Interviewer: This site on a glutaredoxin domain-containing protein from Spirochaetota mixes oily and polar groups, so a nanobody must displace water without stranding the groups that need it.

The target is: MSMIEKLSFETVAGGKTDPAITVYALSTCGFCKRAMTFLETNGYAYRFIHVDKIGLDTKNEVKKELKERYKTDIAFPFVTVGENDYLVGFIEADWKRTLGL

The starting nanobody is: EVQLVESGGGVVQPGRSLRLSCAASGFTFSDADMHWVRQAPGKGLEWIGYIDDEGNTEYNPSLKSLVTISRDDSTNTLYLQMNSLRAEDTAIYYCAKQRYGYYSEDPLKVLDYWGKGTLVTVSS

Co-folded model of the target and the binder:
Amino acid sequence: MSMIEKLSFETVAGGKTDPAITVYALSTCGFCKRAMTFLETNGYAYRFIHVDKIGLDTKNEVKKELKERYKTDIAFPFVTVGENDYLVGFIEADWKRTLGL
Amino acid sequence: EVQLVESGGGVVQPGRSLRLSCAASGFTFSDADMHWVRQAPGKGLEWIGYIDDEGNTEYNPSLKSLVTISRDDSTNTLYLQMNSLRAEDTAIYYCAKQRYGYYSEDPLKVLDYWGKGTLVTVSS
């Protein structure tokens, strides 16, 4: 079982439950907050975790797993969309394109 | 196009103070988090600190007592005040812009535009 499967995510309700959205954030990250506000404003359900509030070893393993799965360096917010898509950082145009908005 | 131009470097005696400036153009400066980074001869990059769009600062703990970062959004200018300079502060000092939309625990990983740097030599 991967480290990500063991994490306790917080959930935010929304009418749009497809695609499934997961936000990996830092609690002090302003762009992470803006990204989550964007999802809420557009009606998306999502789950999130502040990776700076879990243990250091756990945080490092989560970042390693994400880097290996998506073949990209990790910056925040890091967001998975459905099974295969992801977004790094909060660039509104990229988010609209990936979400079909 | 984004441009960052540092100035104010030169030769300064130990114990003295120096203020560096960075003139910014080609982007909305008031929206950007801005950083100072230095590189001593033969060494890697050392992050000095940043100032966010609201004027809040954070510094490398090893340098916090020696430096102050400020900004003037009306002139698109970033400043680095350095006090009580030592020979080990000899370095090229770079101003850098944080990539909009991104945050990282390693601030060097999110800097997308850099100035050419200004040399500070601390020498008696």

Designer: Every structure and outcome here is computed, not measured. Numbering runs sequentially along each chain, with no antibody scheme. Each variant is compared with its parent, the best design so far, and only improvements carry forward.

Interviewer: What happens to affinity with Glu105Arg, in the binder's CDR3 loop?

Designer: Predicted affinity falls. The change reverses a charge, but neither design docks reliably, so contacts cannot explain the drop.

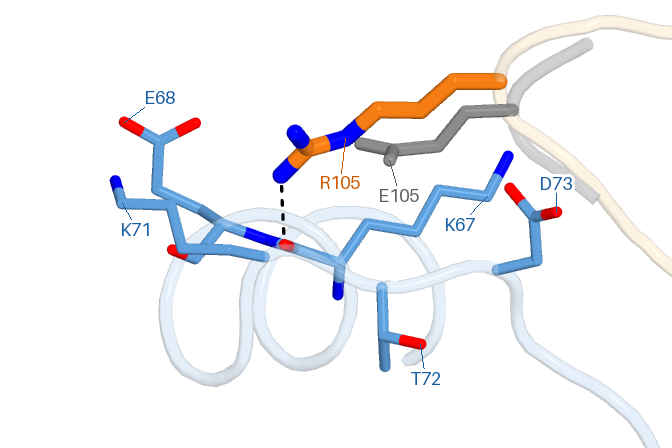
Glu105Arg near target Lys67, Glu68 and Asp73, with the old binder laid onto the new pose, the old side chain gray, the new one orange and target residues blue. These views use one predicted model apiece and draw its polar contacts as dashes; the text follows the consensus of the predictions, so the two can differ.

Interviewer: Does Tyr103Ser, in the same loop, cost any binding?

Designer: No, it gains predicted binding and becomes the parent. A well-defined complex appears, with Ser103 against target Cys29 and its backbone hydrogen-bonded to that of target Phe76. The smaller side chain probably lets the backbones meet.

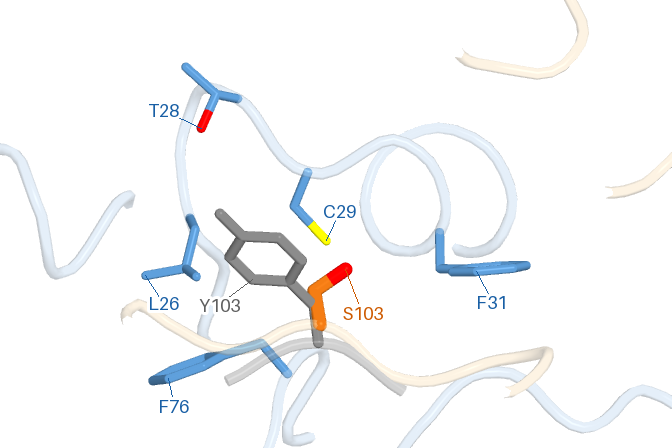
Tyr103Ser with target Cys29, Phe31 and Phe76.

Interviewer: How does Glu105Val compare with that parent?

Designer: It is predicted to bind far more weakly. Glu105 lies against target Leu26 and forms salt bridges with target Lys59 and Lys63. Valine has no charge to offer those helical lysines, which may be why the pose becomes uncertain.

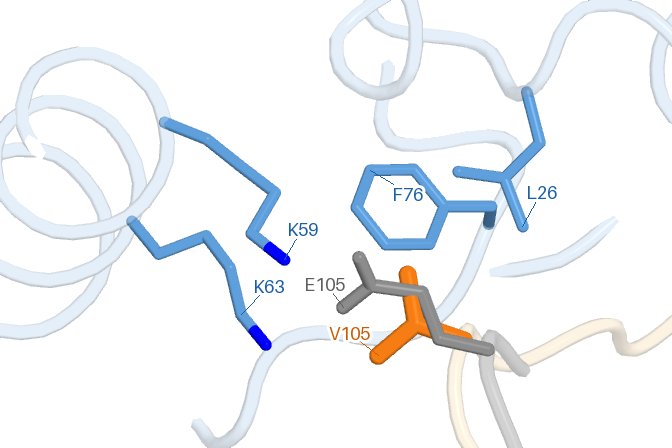
Glu105Val with target Leu26, Lys59 and Lys63.

Interviewer: Does Gly101Val, also in CDR3, make a better or worse binder?

Designer: A much worse one in the model, with no reliable placement. Gly101 makes a backbone hydrogen bond with target Phe90, and so close an approach probably leaves no room for a branched side chain.

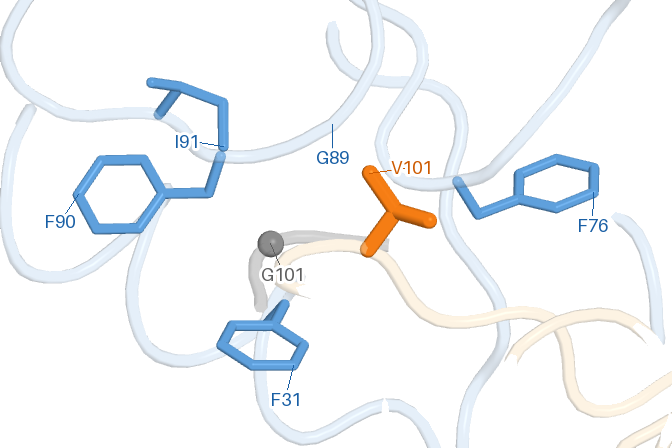
Gly101Val laid onto the earlier design's pose, with target Phe31, Gly89 and Phe90.

Interviewer: Is it true, as a colleague thinks, that Gln98Phe binds more poorly?

Designer: Yes, predicted binding is far poorer. Gln98, early in CDR3, only grazes target Phe31, yet the variant has no settled pose. That faint contact hardly explains the loss; glutamine may support the loop's shape.

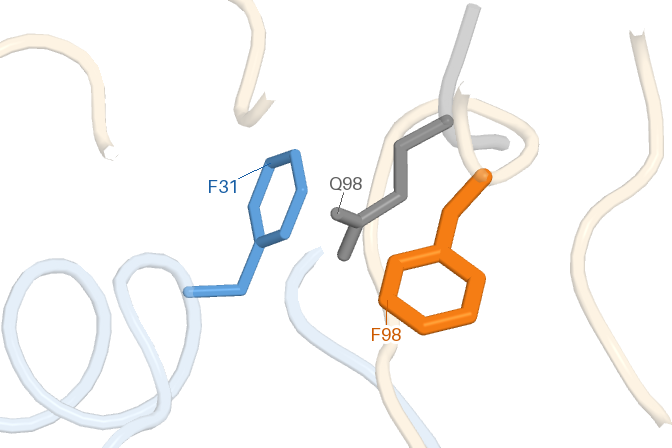
Gln98Phe with target Phe31.

Interviewer: What happens when Tyr100Gly and Ser103Tyr enter CDR3 together?

Designer: Computed affinity falls sharply, and docking becomes unreliable. Glycine removes the ring resting on target Phe31, while tyrosine restores the starting bulk where serine meets target Cys29. Both could contribute.

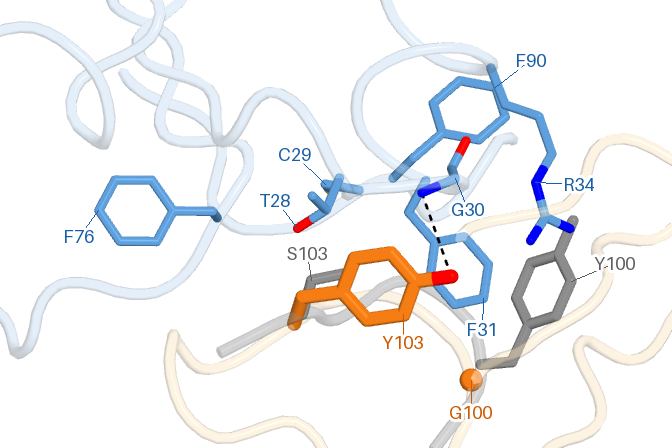
Tyr100Gly and Ser103Tyr with target Cys29, Phe31 and Phe76.

Interviewer: Does Ser103Ala with Glu105Asp cost anything?

Designer: No, the pair gains predicted binding, and both carry forward. Ala103 keeps serine's contacts with target Cys29 and Phe76, without a hydroxyl to satisfy. The shorter Asp105 leaves target Leu26 but lies against both lysines and keeps the salt bridges. Binder Asp53 loses its bridge to target Arg34. This comparison alone cannot say which change helps.

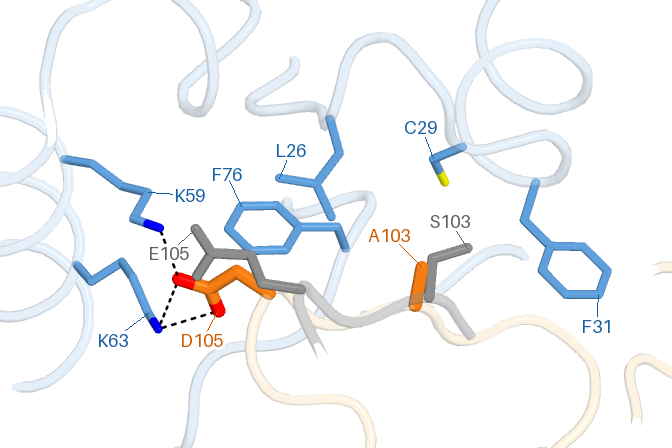
Ser103Ala and Glu105Asp with target Cys29, Lys59, Lys63 and Phe76.

Interviewer: How does Tyr102Phe, in CDR3, bind relative to this parent?

Designer: About equally in the model, so tyrosine stays. Either ring sits against target Ala75, Val88, Gly89 and Ile91. Tyrosine's hydrogen bond to the Val88 backbone disappears, suggesting that the ring matters more than its hydroxyl.

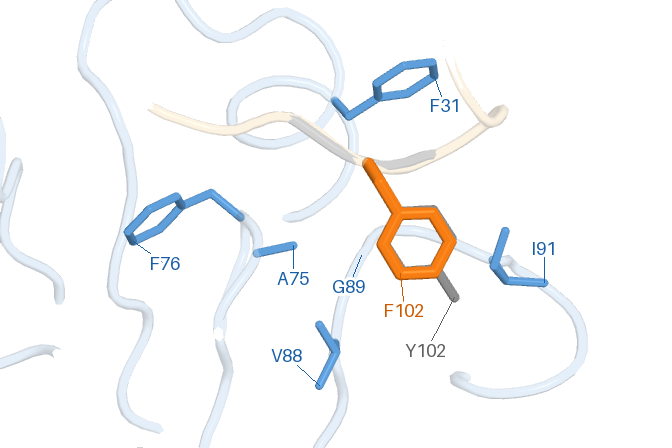
Tyr102Phe with target Ala75, Val88, Gly89 and Ile91.

Interviewer: Is the binder better or worse with Gly101Ala and Tyr102Lys?

Designer: Far worse by prediction, with no dependable pose. Alanine adds a methyl beside the backbone bond to target Phe90, and lysine puts a charge where a ring covers a largely nonpolar patch. Either could be responsible.

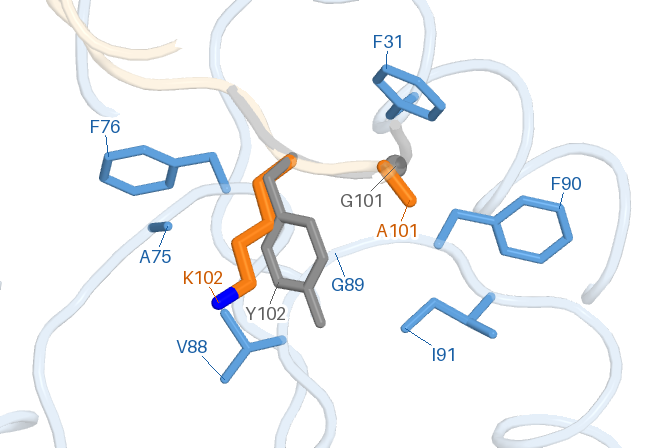
Gly101Ala and Tyr102Lys with target Val88, Phe90 and Ile91.

Interviewer: My colleague expects weaker binding from Tyr100Pro with Ala103Ser. Do you agree?

Designer: Yes, modelled binding weakens. Tyr100 rests on target Phe31 and hydrogen-bonds to target Arg34, whereas proline only brushes target Phe31 and Ile91. Ser103 keeps the backbone bond to target Phe76, but binder Tyr102 loses its bond to target Val88. Lost ring packing is a plausible cause, though serine may share the blame.

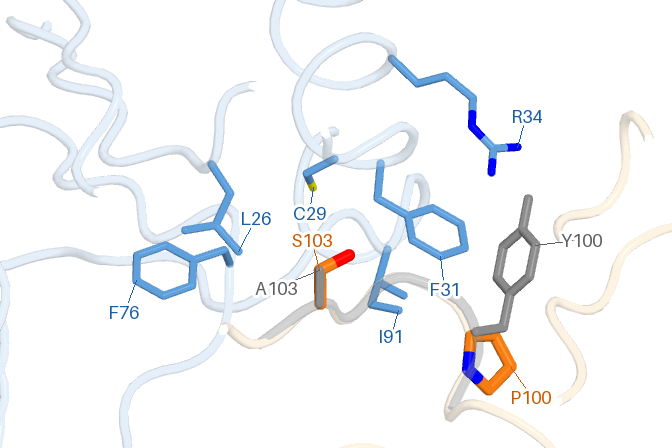
Tyr100Pro and Ala103Ser with target Cys29, Phe31, Arg34 and Phe76.

Interviewer: What does Ala103Trp do to affinity?

Designer: Predicted affinity drops steeply, and the pose is no longer defined. Alanine fits against target Cys29 while pairing with the target Phe76 backbone. An indole is probably too large there, consistent with the starting tyrosine.

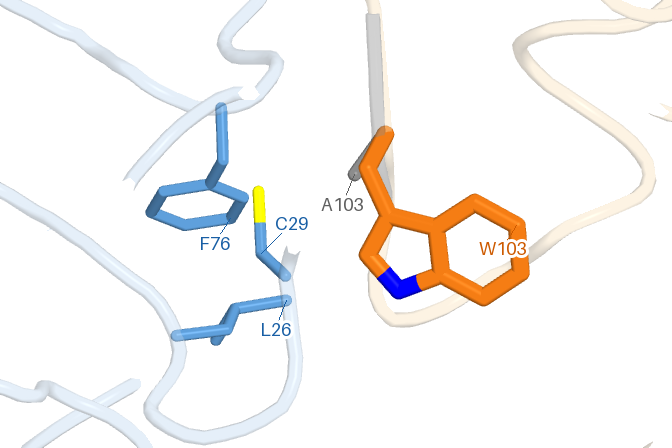
Ala103Trp with target Leu26, Cys29 and Phe76.

Interviewer: Is there a cost to Ala103Phe with Asp105Glu?

Designer: Yes, a large loss of computed binding. Yet Phe103 keeps alanine's contacts and adds packing against target Leu26 and Phe76, while Glu105 still bridges both target lysines. The contacts do not explain the loss, though accommodating the ring might strain the loop.

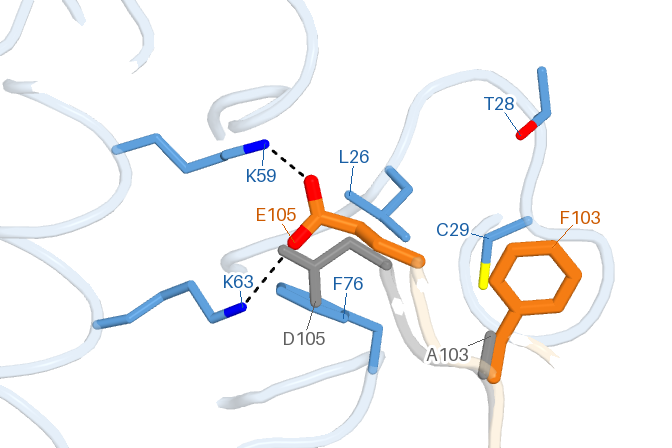
Ala103Phe and Asp105Glu with target Leu26, Cys29, Lys59, Lys63 and Phe76.

Interviewer: How does Tyr102Thr with Ser104Trp compare?

Designer: It is expected to bind far more weakly, and its placement is uncertain. Threonine probably cannot cover the patch around target Val88 as a ring does. Tryptophan may crowd the spot where Ser104 skims target Leu26 and Phe76. Their effects cannot be separated.

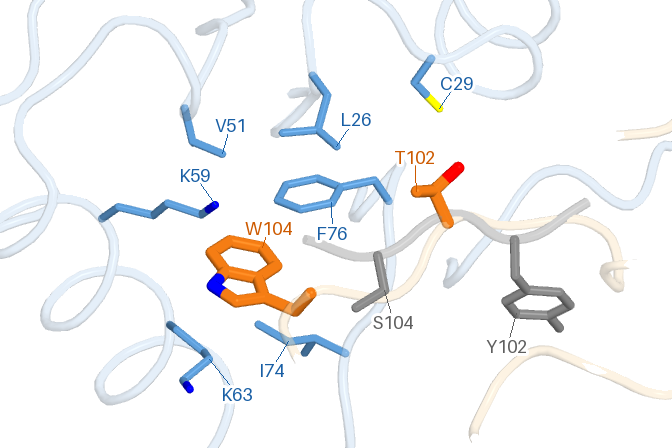
Tyr102Thr and Ser104Trp with target Leu26, Ile74 and Phe76.

Interviewer: Does Gln98Val give a better or worse binder?

Designer: A much worse one, as modelled. The light touch on target Phe31 goes, as does binder Tyr102's hydrogen bond to target Val88. Since phenylalanine also fares badly here, I suspect the polar glutamine helps organize CDR3.

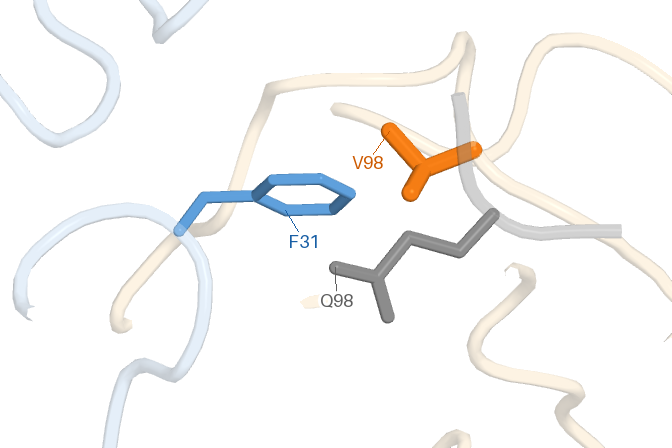
Gln98Val with target Phe31.

Interviewer: Would Gly101Tyr with Ala103Met bind more poorly, as my colleague suspects?

Designer: Yes, far more poorly in the prediction, without a convincing pose. Both original residues are small and pair with target backbone, at Phe90 and Phe76 respectively. Bulk at either could hold the loop away.

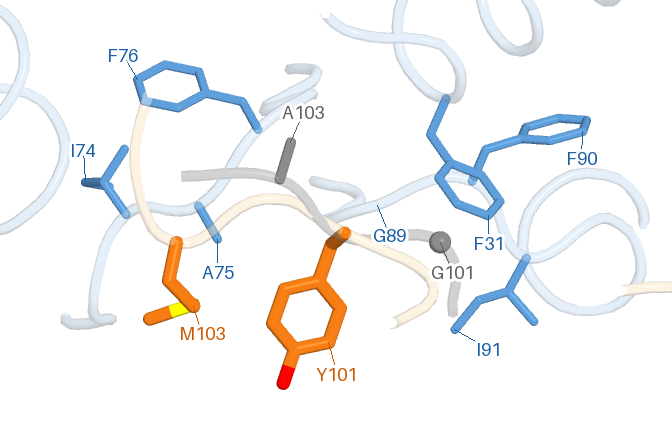
Gly101Tyr and Ala103Met with target Phe31, Phe76 and Phe90.

Interviewer: What happens to affinity with Asp105Glu alone?

Designer: Predicted affinity holds steady, so aspartate stays. Either acid bridges target Lys59 and Lys63. Binder Asp33 and Asp53 gain bridges to target Arg34, binder Tyr50 bonds to the target Thr28 backbone, and binder Tyr102 loses its hydrogen bond, with no net benefit. This points to position 103 as the main source of both the earlier gain with alanine and the loss with phenylalanine.

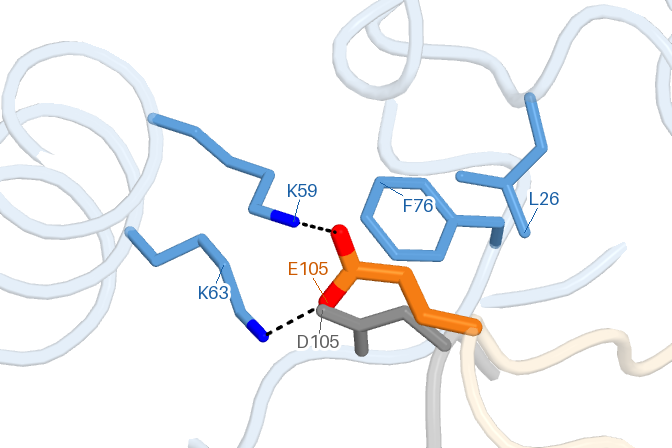
Asp105Glu with target Leu26, Lys59 and Lys63.

Interviewer: Does Gly101Met cost any binding?

Designer: Yes, much of the predicted binding is lost, along with a clear pose. Methionine is flexible and unbranched, yet suffers as valine does. The backbone bond to target Phe90 may depend on glycine's size or its unusual backbone freedom.

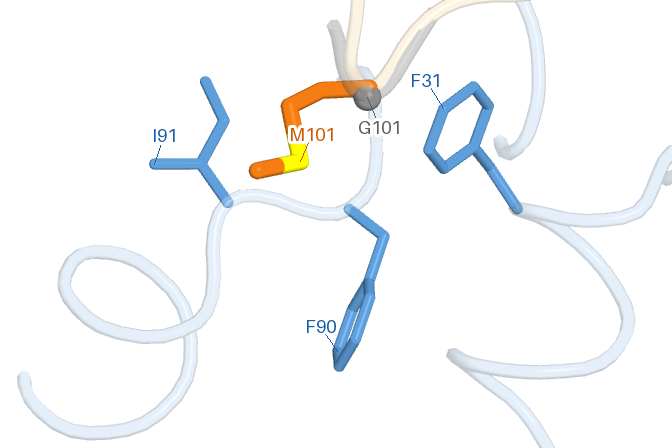
Gly101Met with target Phe31, Phe90 and Ile91.

Interviewer: How does Asp33Asn, in CDR1, compare with the parent?

Designer: It is predicted to bind more tightly and becomes the parent. Asp33 has no consistent target contact, while Asn33 just reaches target Phe31. That explains little, but a neutral amide may be easier than a carboxylate to place beside a nonpolar ring.

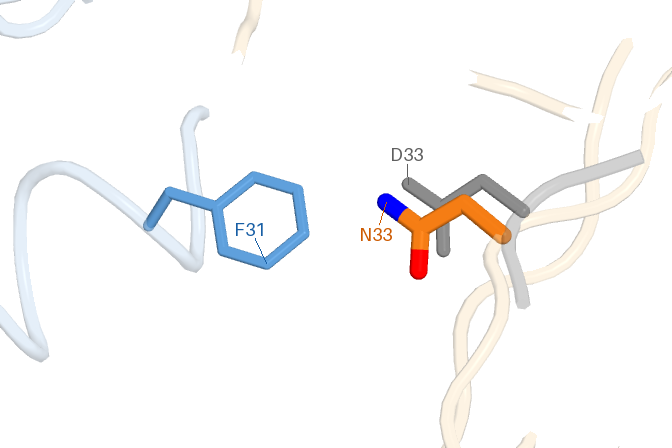
Asp33Asn with target Phe31.

Interviewer: Is it better or worse with Asp53Ala, in CDR2, plus Gly101Asn?

Designer: Far worse in the model, and docking is unresolved. Alanine removes the salt bridge that Asp53 makes with target Arg34 in this parent, and asparagine replaces the glycine paired with target Phe90. Other changes at 101 suggest that could suffice, so the bridge's value remains unknown.

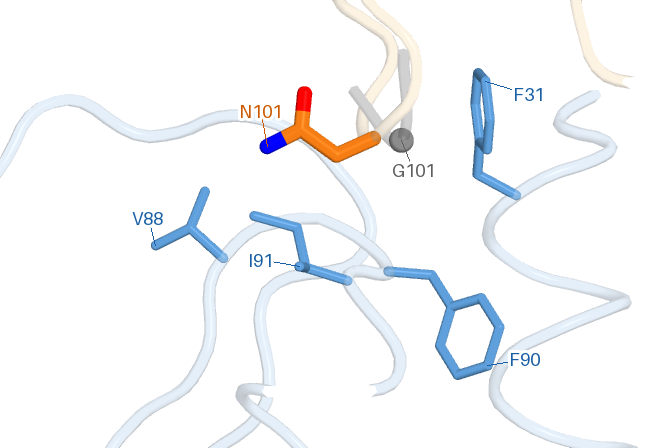
Gly101Asn with target Phe31, Val88, Phe90 and Ile91.

Interviewer: Which design ranks best overall?

Designer: The one with Asp33Asn, Tyr103Ala and Glu105Asp, predicted to bind far better than the start, with a confidently modelled interface.

Its sequence is: EVQLVESGGGVVQPGRSLRLSCAASGFTFSDANMHWVRQAPGKGLEWIGYIDDEGNTEYNPSLKSLVTISRDDSTNTLYLQMNSLRAEDTAIYYCAKQRYGYASDDPLKVLDYWGKGTLVTVSS

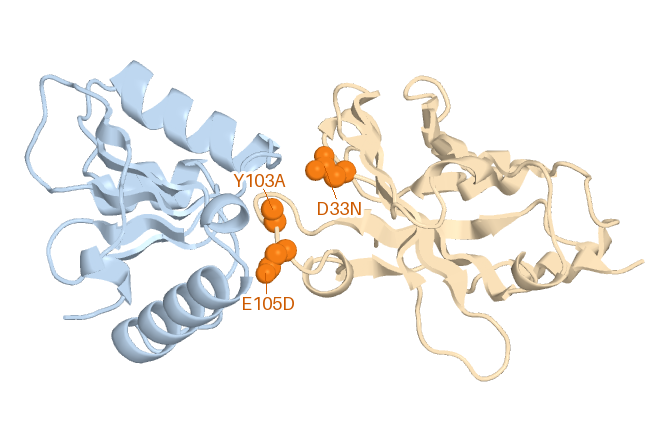
The whole final complex, with the target pale blue, the binder pale orange and side chains that differ from the start as orange spheres.

Interviewer: What does this target want from a binder?

Designer: The predictions favor a CDR3 that lies close enough to pair backbones: glycine at 101 against target Phe90, and a small residue at 103, preferably alanine, by target Cys29 and Phe76. They favor tyrosine at 100 on target Phe31, tyrosine or phenylalanine at 102 over target Val88, Gly89 and Ile91, and either acid at 105 for target Lys59 and Lys63.

Around that core, they favor Gln98 and Asn33 in the binder, while its Asp53 supplies a bridge to target Arg34 of uncertain worth. They disfavor bulk at 101 or 103, hydrophobic replacements at 98, losing the negative charge at 105 and, on the evidence of paired changes only, removing the rings at 100 or 102.